User: The target is a DUF4258 domain-containing protein from the Microgenomates group.

Target sequence: MKIIYTKHAEEKLGTKEAKKFRITKSKIEIITKKPITQENLATGLVRAFGLVDEFRSLCIVYKKENGKIKIITFFPAEKGRYENKILS

Starting binder: MAARSKEEEEAIEEIEILEELARLAEGGNEPALDVFQDYFEDMEEMTEAQAQAGGGTAAKRRARRLKKRTLRRLRRTLKNLLRRRRRRQA

Predicted structure:
């Protein structure tokens, strides 16, 4: 499975926010492959959730095209923001 | 300039993604609205930061202008969608 990144996602990885949350391509790819939960927004367009570490979660948005996964963006958050919908 | 630069092509890809999310959100897809809002705000913030840093090539300036026009056009759409959701939740 090939994972590629949009320009937006690449640029966001270089921001102060991404570095503060220690978001890396490795973490993004792990969550993409083994999310806690996911939602199909449309055909081939997915929003996936996973943990970055003990205290923080990460939402990944990607598109499946021609046998590839294209990471569009990601949103870090405090642990529990997205998990509450899963646990309830 | 006869051909679009790499920077302009990359901006167009980002714009097309934002527009797809907007269309899904307009159709009532609430998760797509969440992503539309977050992606819109990210693009707005990053574009503004690039403009404040100044400089850059003509191609980069044109790419930023494309994104700014799109953000201006879609801001009303985002505000309306968020207002609609707020009324439903109130």
């Amino acid at each position: 499975m090939k994972i590629i990144y949009t320009k937006h996602a690449e640029e966001k990885l270089g921001t102060k926010e991404a570095k503060k949350f220690r978001i890396t391509k490795s973490k993004i790819e792990i969550i993409t492959k083994k999310p806690i939960t996911q939602e199909n927004l449309a055909t081939g367009l997915v929003r996936a959730f996973g943990l970055v570490d003990e205290f923080r979660s990460l939402c990944i948005v990607y598109k499946k095209e021609n046998g590839k996964i294209k990471i569009i963006t990601f949103f870090p958050a405090e642990k529990g923001r997205y998990e509450n919908k899963i646990l309830s | 300039m006869a051909a679009r630069s790499k920077e302009e092509e990359e901006a167009i890809e980002e714009i097309e993604i934002l527009e797809e999310l907007a269309r899904l959100a307009e159709g009532g897809n609430e998760p797509a609205l969440d992503v539309f809002q977050d992606y819109f705000e990210d693009m707005e913030e990053m574009t503004e930061a690039q403009a404040q840093a100044g400089g850059g090539t003509a191609a980069k300036r044109r790419a930023r202008r494309l994104k700014k026009r799109t953000l201006r056009r879609l801001r009303r759409t985002l505000k309306n969608l968020l207002r609609r959701r707020r009324r439903r939740q109130a």

All structures and binding outcomes here are computed, not measured. Characterise the binding outcome of the binder substitution E10R.

Model: Predicted binding is essentially unchanged. In the binder's first helix, E10 rests against target K7. Arginine keeps that contact despite bringing two positive charges together, which suggests that charge matters little here. The starting binder remains the parent sequence.

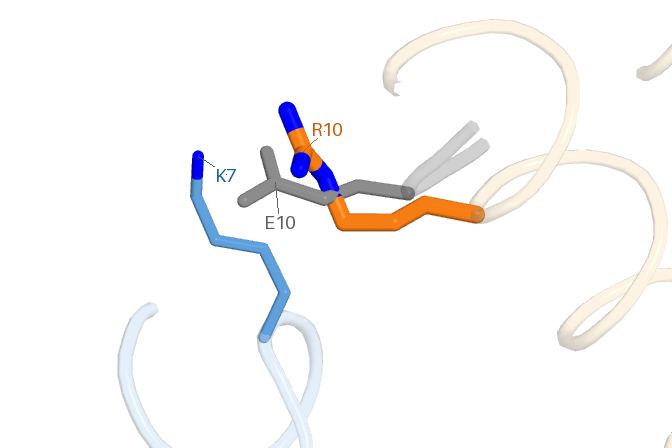
E10R beside target K7, with the old side chain gray, the new one orange and target residues blue. Only one of the repeated predictions is pictured each time, with dashes for its possible hydrogen bonds; the description keeps to bonds found in a majority of the models.

User: Could you help me understand how E20S, N29E and M46W together affect recognition of the target?

Model: Predicted recognition suffers greatly. In the parent sequence, E20 forms a salt bridge with target K63, loop residue N29 hydrogen-bonds to the backbone of target L41, and M46 in the second helix touches target H8 and E11. The mutant cannot be placed reliably, so its contacts offer no explanation.

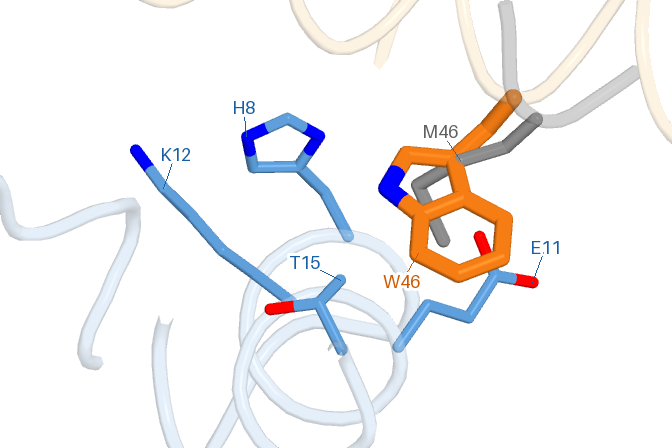
M46W with target H8, E11, K12 and T15.

User: How does P31K look for binding?

Model: Unremarkable, with modelled binding about the same. P31, early in the second helix, lies against target E39. Lysine keeps the contact and adds a salt bridge to that glutamate without evident benefit, so proline stays.

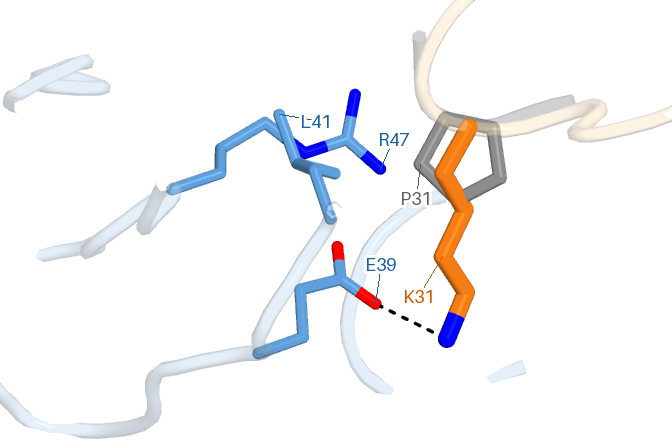
P31K with target E39, L41 and R47.

User: Characterise the outcome of V35Y, D38N and M46E.

Model: Predicted binding is severely impaired. Along the parent's second helix, V35 meets target V61, D38 meets target F75, and M46 meets target H8 and E11. Tyrosine might crowd the valine contact, or glutamate repel target E11, but no dependable bound structure emerges to support either idea.

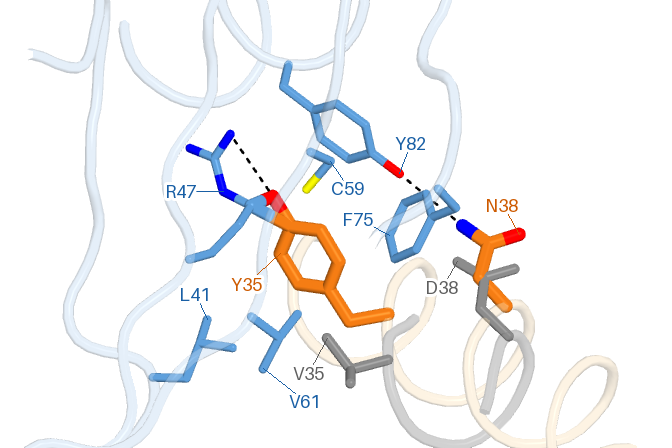
V35Y and D38N with target residues including V61 and F75.

User: What does L24W do to recognition?

Model: Recognition is predicted to suffer. L24 in the first helix sits against target A42, and so does tryptophan. The contacts do not explain the loss, though the larger ring may fit less comfortably.

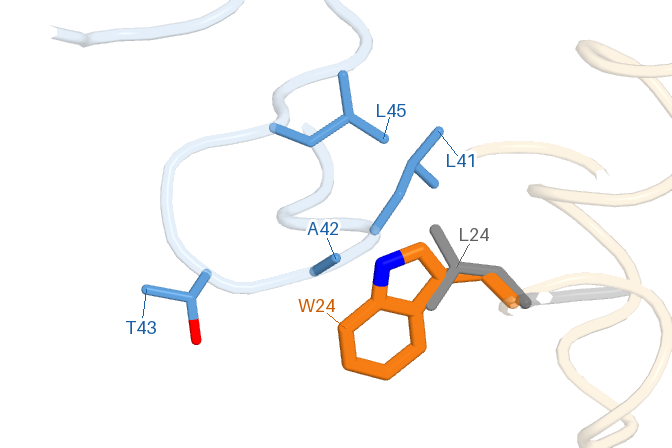
L24W with target L41, A42, T43 and L45.

User: How do N29G, A32L and D38M look together?

Model: Neutral, with computed binding about the same. Glycine gives up the loop's hydrogen bond to the backbone of target L41, while leucine nestles against that residue, which A32 only grazes. Methionine retains the contact of D38 with target F75. A gain may offset a loss, and the parent sequence stands.

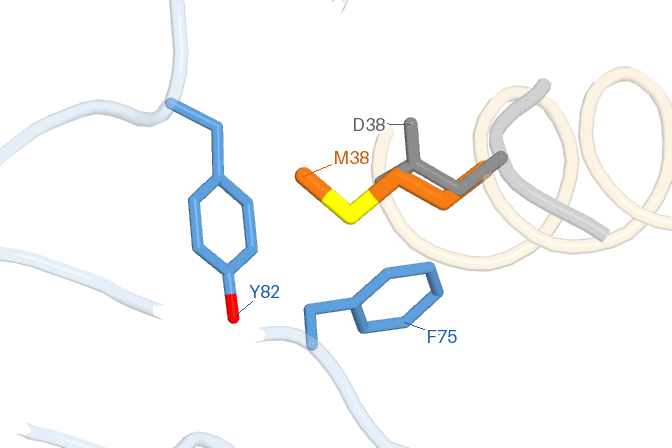
D38M with target F75 and Y82.

User: Characterise the binding outcome of E14D.

Model: Predicted binding is greatly improved. E14 in the first helix touches target H8 and hydrogen-bonds to its backbone. Aspartate keeps both interactions and also meets target K7. Elsewhere, binder M46 gains contact with target T15, and binder K67 forms a salt bridge with target E11. Being one carbon shorter with the same charge, aspartate may let the binder sit more snugly. This mutant becomes the parent sequence.

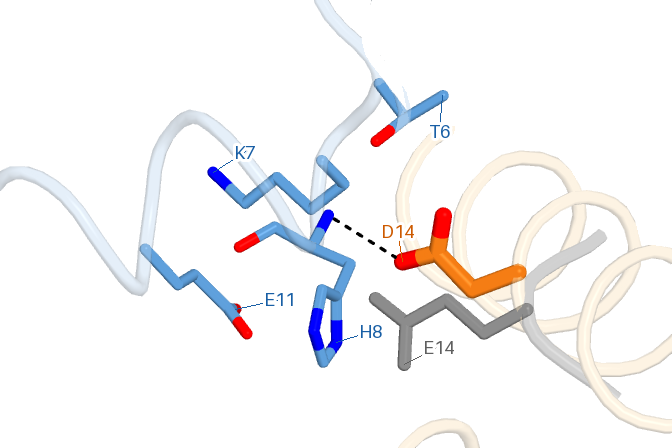
E14D with target T6, K7, H8 and E11.

User: I wonder how E20D, V35Q and Y39K affect recognition.

Model: Modelled recognition suffers badly. The parent's E20 pairs with target K63, V35 touches target V61, and Y39 lies against target H8, I72 and T73. The mutant has no trustworthy placement. Replacing valine and an aromatic ring with flexible polar side chains plausibly disrupts packing, but the individual effects cannot be separated.

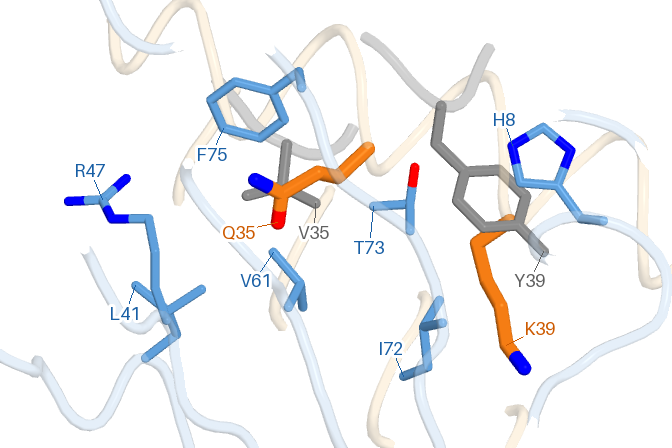
V35Q and Y39K with target residues including H8, V61, I72 and T73.

User: How do E20G, Y39F and D42L look for binding?

Model: Poor; predicted binding deteriorates sharply. Glycine loses the salt bridge to target K63. Phenylalanine keeps target H8 and I72 but loses T73. Leucine touches target H8 and K12, but cannot replace the salt bridge from D42 to that lysine. Binder D14 and M46 also shed contacts, although D38 gains a hydrogen bond to target T73. Removing two charge pairs at once may contribute to the decline.

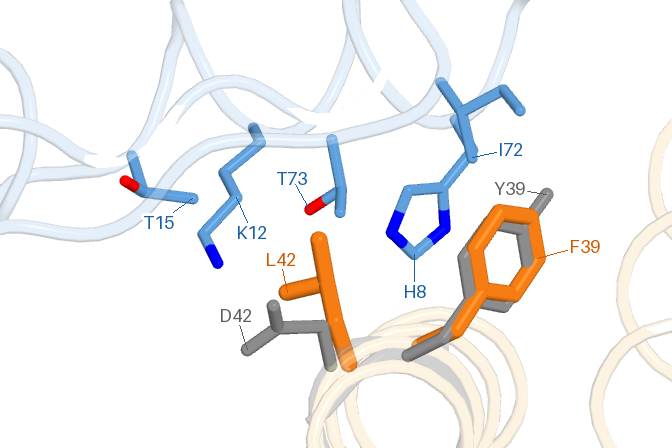
Y39F and D42L with target H8, K12, T15, I72 and T73.

User: Characterise the outcome of P31A.

Model: Binding is expected to stay about the same. In the current parent, P31 contacts target E39 and L41, whereas alanine only brushes them and target R47. The proline's packing therefore seems dispensable, but the substitution is not kept.

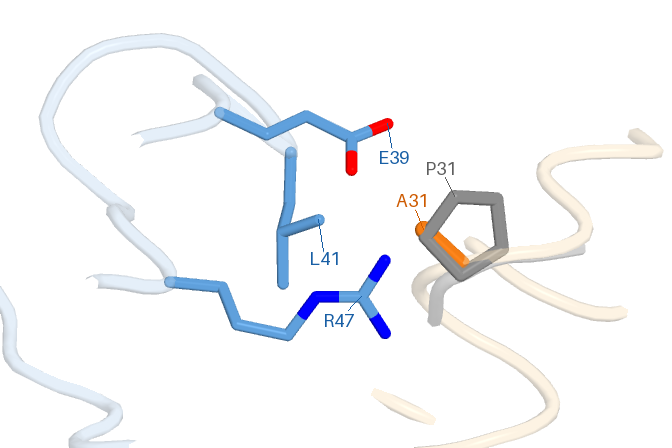
P31A with target E39, L41 and R47.

User: Help me understand the effect of E10R on recognition now that the parent carries D14.

Model: Predicted recognition looks essentially the same. Arginine stays against the like-charged target K7, adding a hydrogen bond to the backbone of target Y5 and a salt bridge with the target's own E10. Binder D38 gains a hydrogen bond to target T73, while D14 loses target K7. The extra bonds bring no clear advantage, so glutamate stays.

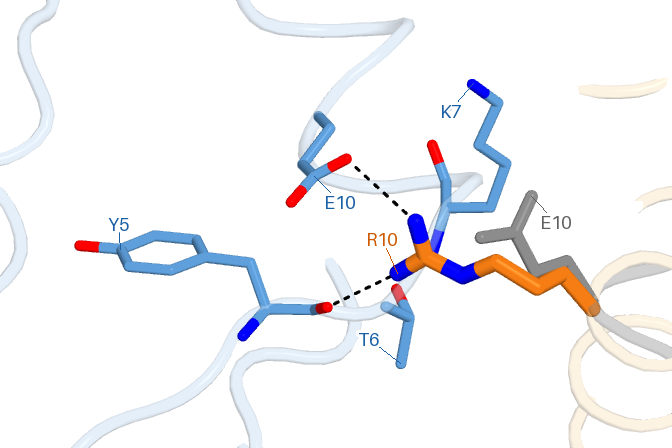
Binder E10R with target Y5, T6, K7 and E10.

User: How do I17W, E20D and D38W look?

Model: Unremarkable, with little change in computed binding. I17 in the first helix touches target I72, and tryptophan extends to target K63 and K70 as well. D20 loses the salt bridge to target K63. W38 keeps target F75 and trades the current parent's salt bridge with target K12 for contact with target Y82 and K85. Broader packing may balance the lost charge pairs. The parent sequence is retained.

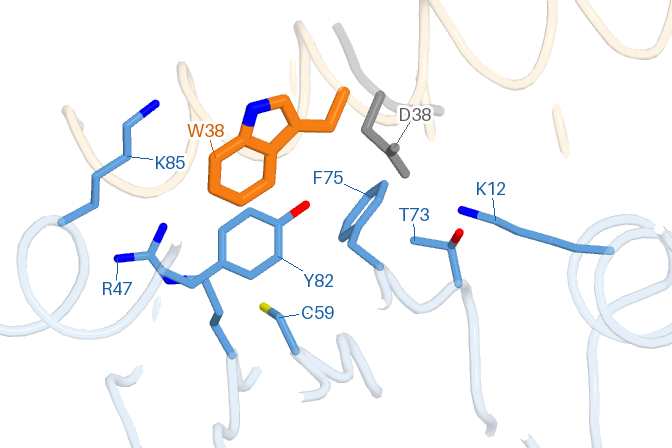
D38W with target residues including K12, F75, Y82 and K85.

User: Characterise the binding outcome of Y39H.

Model: Predicted binding is about level. Like tyrosine, histidine lies against target H8, I72 and T73, suggesting that a smaller polar ring can serve here. The extra contacts that D14, M46 and K67 acquire with E14D disappear, so those may not explain its benefit. Tyrosine stays.

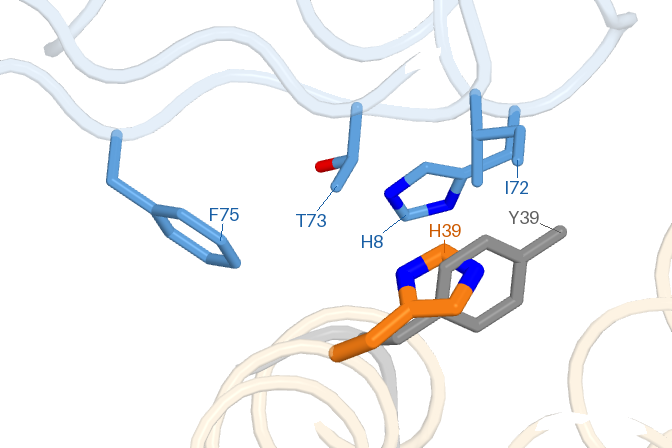
Y39H with target H8, I72, T73 and F75.

User: I wonder what M1Q, I17N and D38H do to recognition.

Model: Recognition is predicted to improve. Binder position 1 makes no lasting target contact with either residue. N17 keeps the contact with target I72 and adds a hydrogen bond to target K63. H38 gives up the salt bridge with target K12 but stays against target F75, which V35 now reaches too. Meanwhile, D14, P31 and Y39 lose target K7, L41 and T73, respectively. The new hydrogen bond or a ring beside the phenylalanine may help, though no substitution can be credited alone. All three enter the parent sequence.

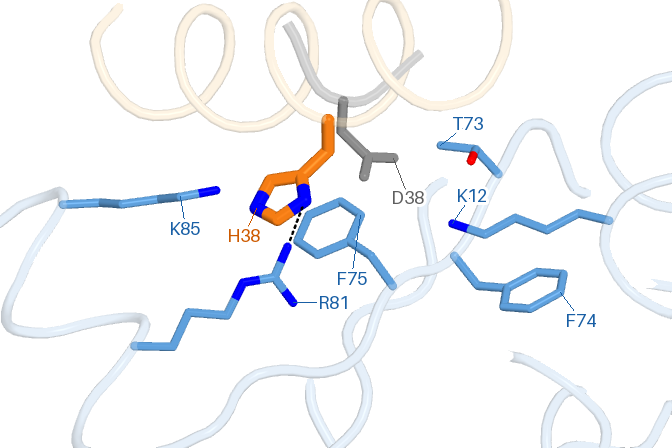
D38H with target residues including K12, T73 and F75.

User: How do D14H, H38M and M46Q look for binding?

Model: Poor; modelled binding falls steeply. H14 still touches target H8 but loses the bond to its backbone, and M38 stays on target F75. Q46 hydrogen-bonds to target H8 and E11, but no longer reaches target K12 and T15. The binder shifts: its E10 engages the backbone of target K7 and H8, while N17, E20 and N29 lose their links to target I72, K63 and L41. Losing the aspartate anchor could drive that movement, although the other substitutions may contribute.

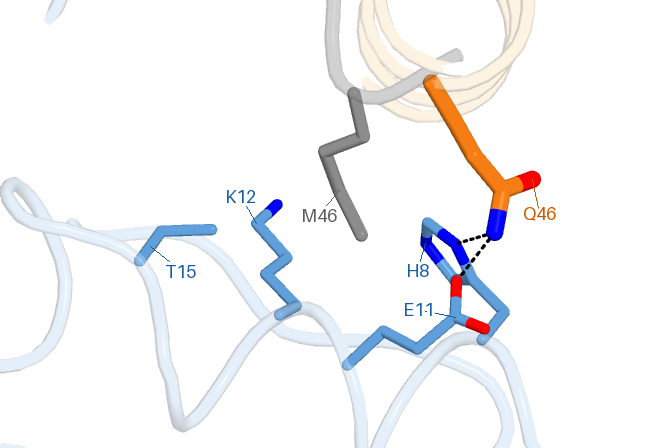
M46Q with target H8, E11, K12 and T15.

User: Characterise the outcome of D34E.

Model: Computed binding is effectively unchanged. D34 in the second helix forms a salt bridge with target R47, and the longer glutamate pairs with target R81 as well. The added bridge brings no apparent gain, so aspartate stays.

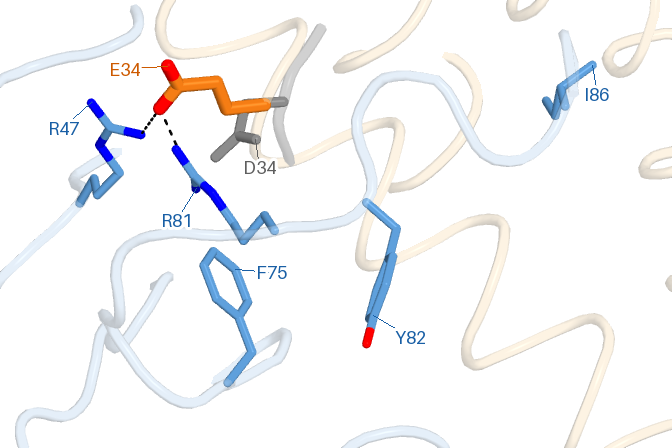
D34E with target R47, F75, R81, Y82 and I86.

User: Could you explain how E10D affects recognition?

Model: Recognition looks much the same in the prediction. Aspartate preserves both the negative charge and the contact with target K7, so length seems unimportant here. It is not carried forward.

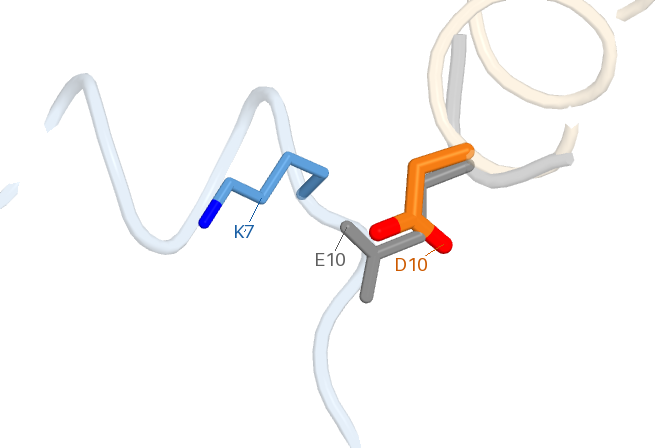
E10D beside target K7.

User: How does E10Q look?

Model: Unremarkable, with predicted binding about the same. Neutral glutamine touches target K7 just as glutamate does, again suggesting that this contact needs no particular charge. The parent sequence stands.

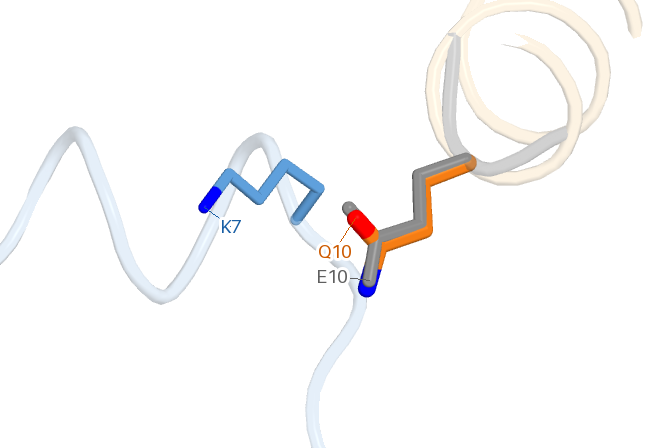
E10Q beside target K7.

User: Characterise the binding outcome of H38R.

Model: Expected binding is essentially unchanged. Arginine takes over histidine's contact with target F75, so a ring appears unnecessary. It also sits near the like-charged target R81, and binder R85 approaches target K85, without evident net cost. Histidine stays.

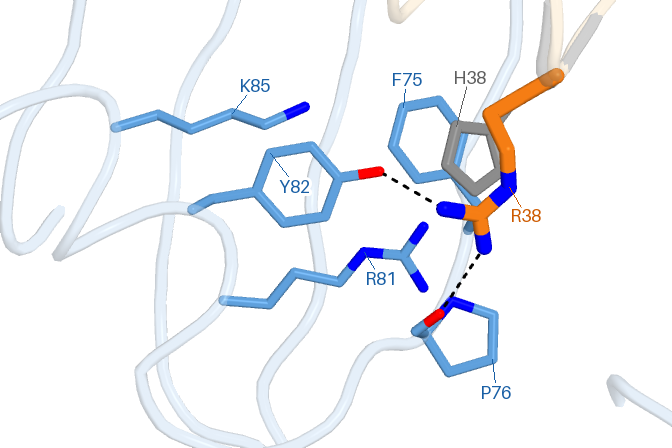
H38R with target F75, P76, R81, Y82 and K85.

User: Which design is best overall, and what does this target want from a binder?

Model: The best carries M1Q, E14D, I17N and D38H. It is predicted to bind far better than the starting binder, with a confidently modelled interface.

Final binder: QAARSKEEEEAIEDIENLEELARLAEGGNEPALDVFQHYFEDMEEMTEAQAQAGGGTAAKRRARRLKKRTLRRLRRTLKNLLRRRRRRQA

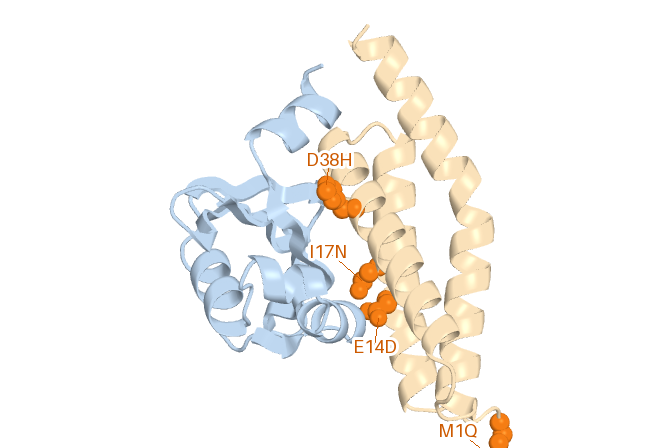
The final complex, with the target pale blue, the binder pale orange and side chains that differ from the start as orange spheres.

On the binder's first helix, the predictions most clearly favor aspartate at 14, bonded to the backbone of target H8. They also prefer leucine to tryptophan at 24, beside target A42. E13 and E20 pair with target K70 and K63, although one mutant loses the latter bridge at no net cost. N17, bonded to target K63, is favored as part of a combination with Q1 and H38.

On the second helix, the favored design places a small hydrophobic residue at 35 against target V61 and F75, and a polar ring at 39 against target H8 and I72. Acids at 34 and 42 meet target R47 and K12, and methionine at 46 spans target H8, E11, K12 and T15.

Binder positions 10, 31 and 38 accept varied side chains, and extra salt bridges at 10, 31 or 34 bring no predicted gain. The predictions argue for caution in replacing D14, V35, D42 or M46: every mutant that does so fares far worse, though always with other substitutions alongside.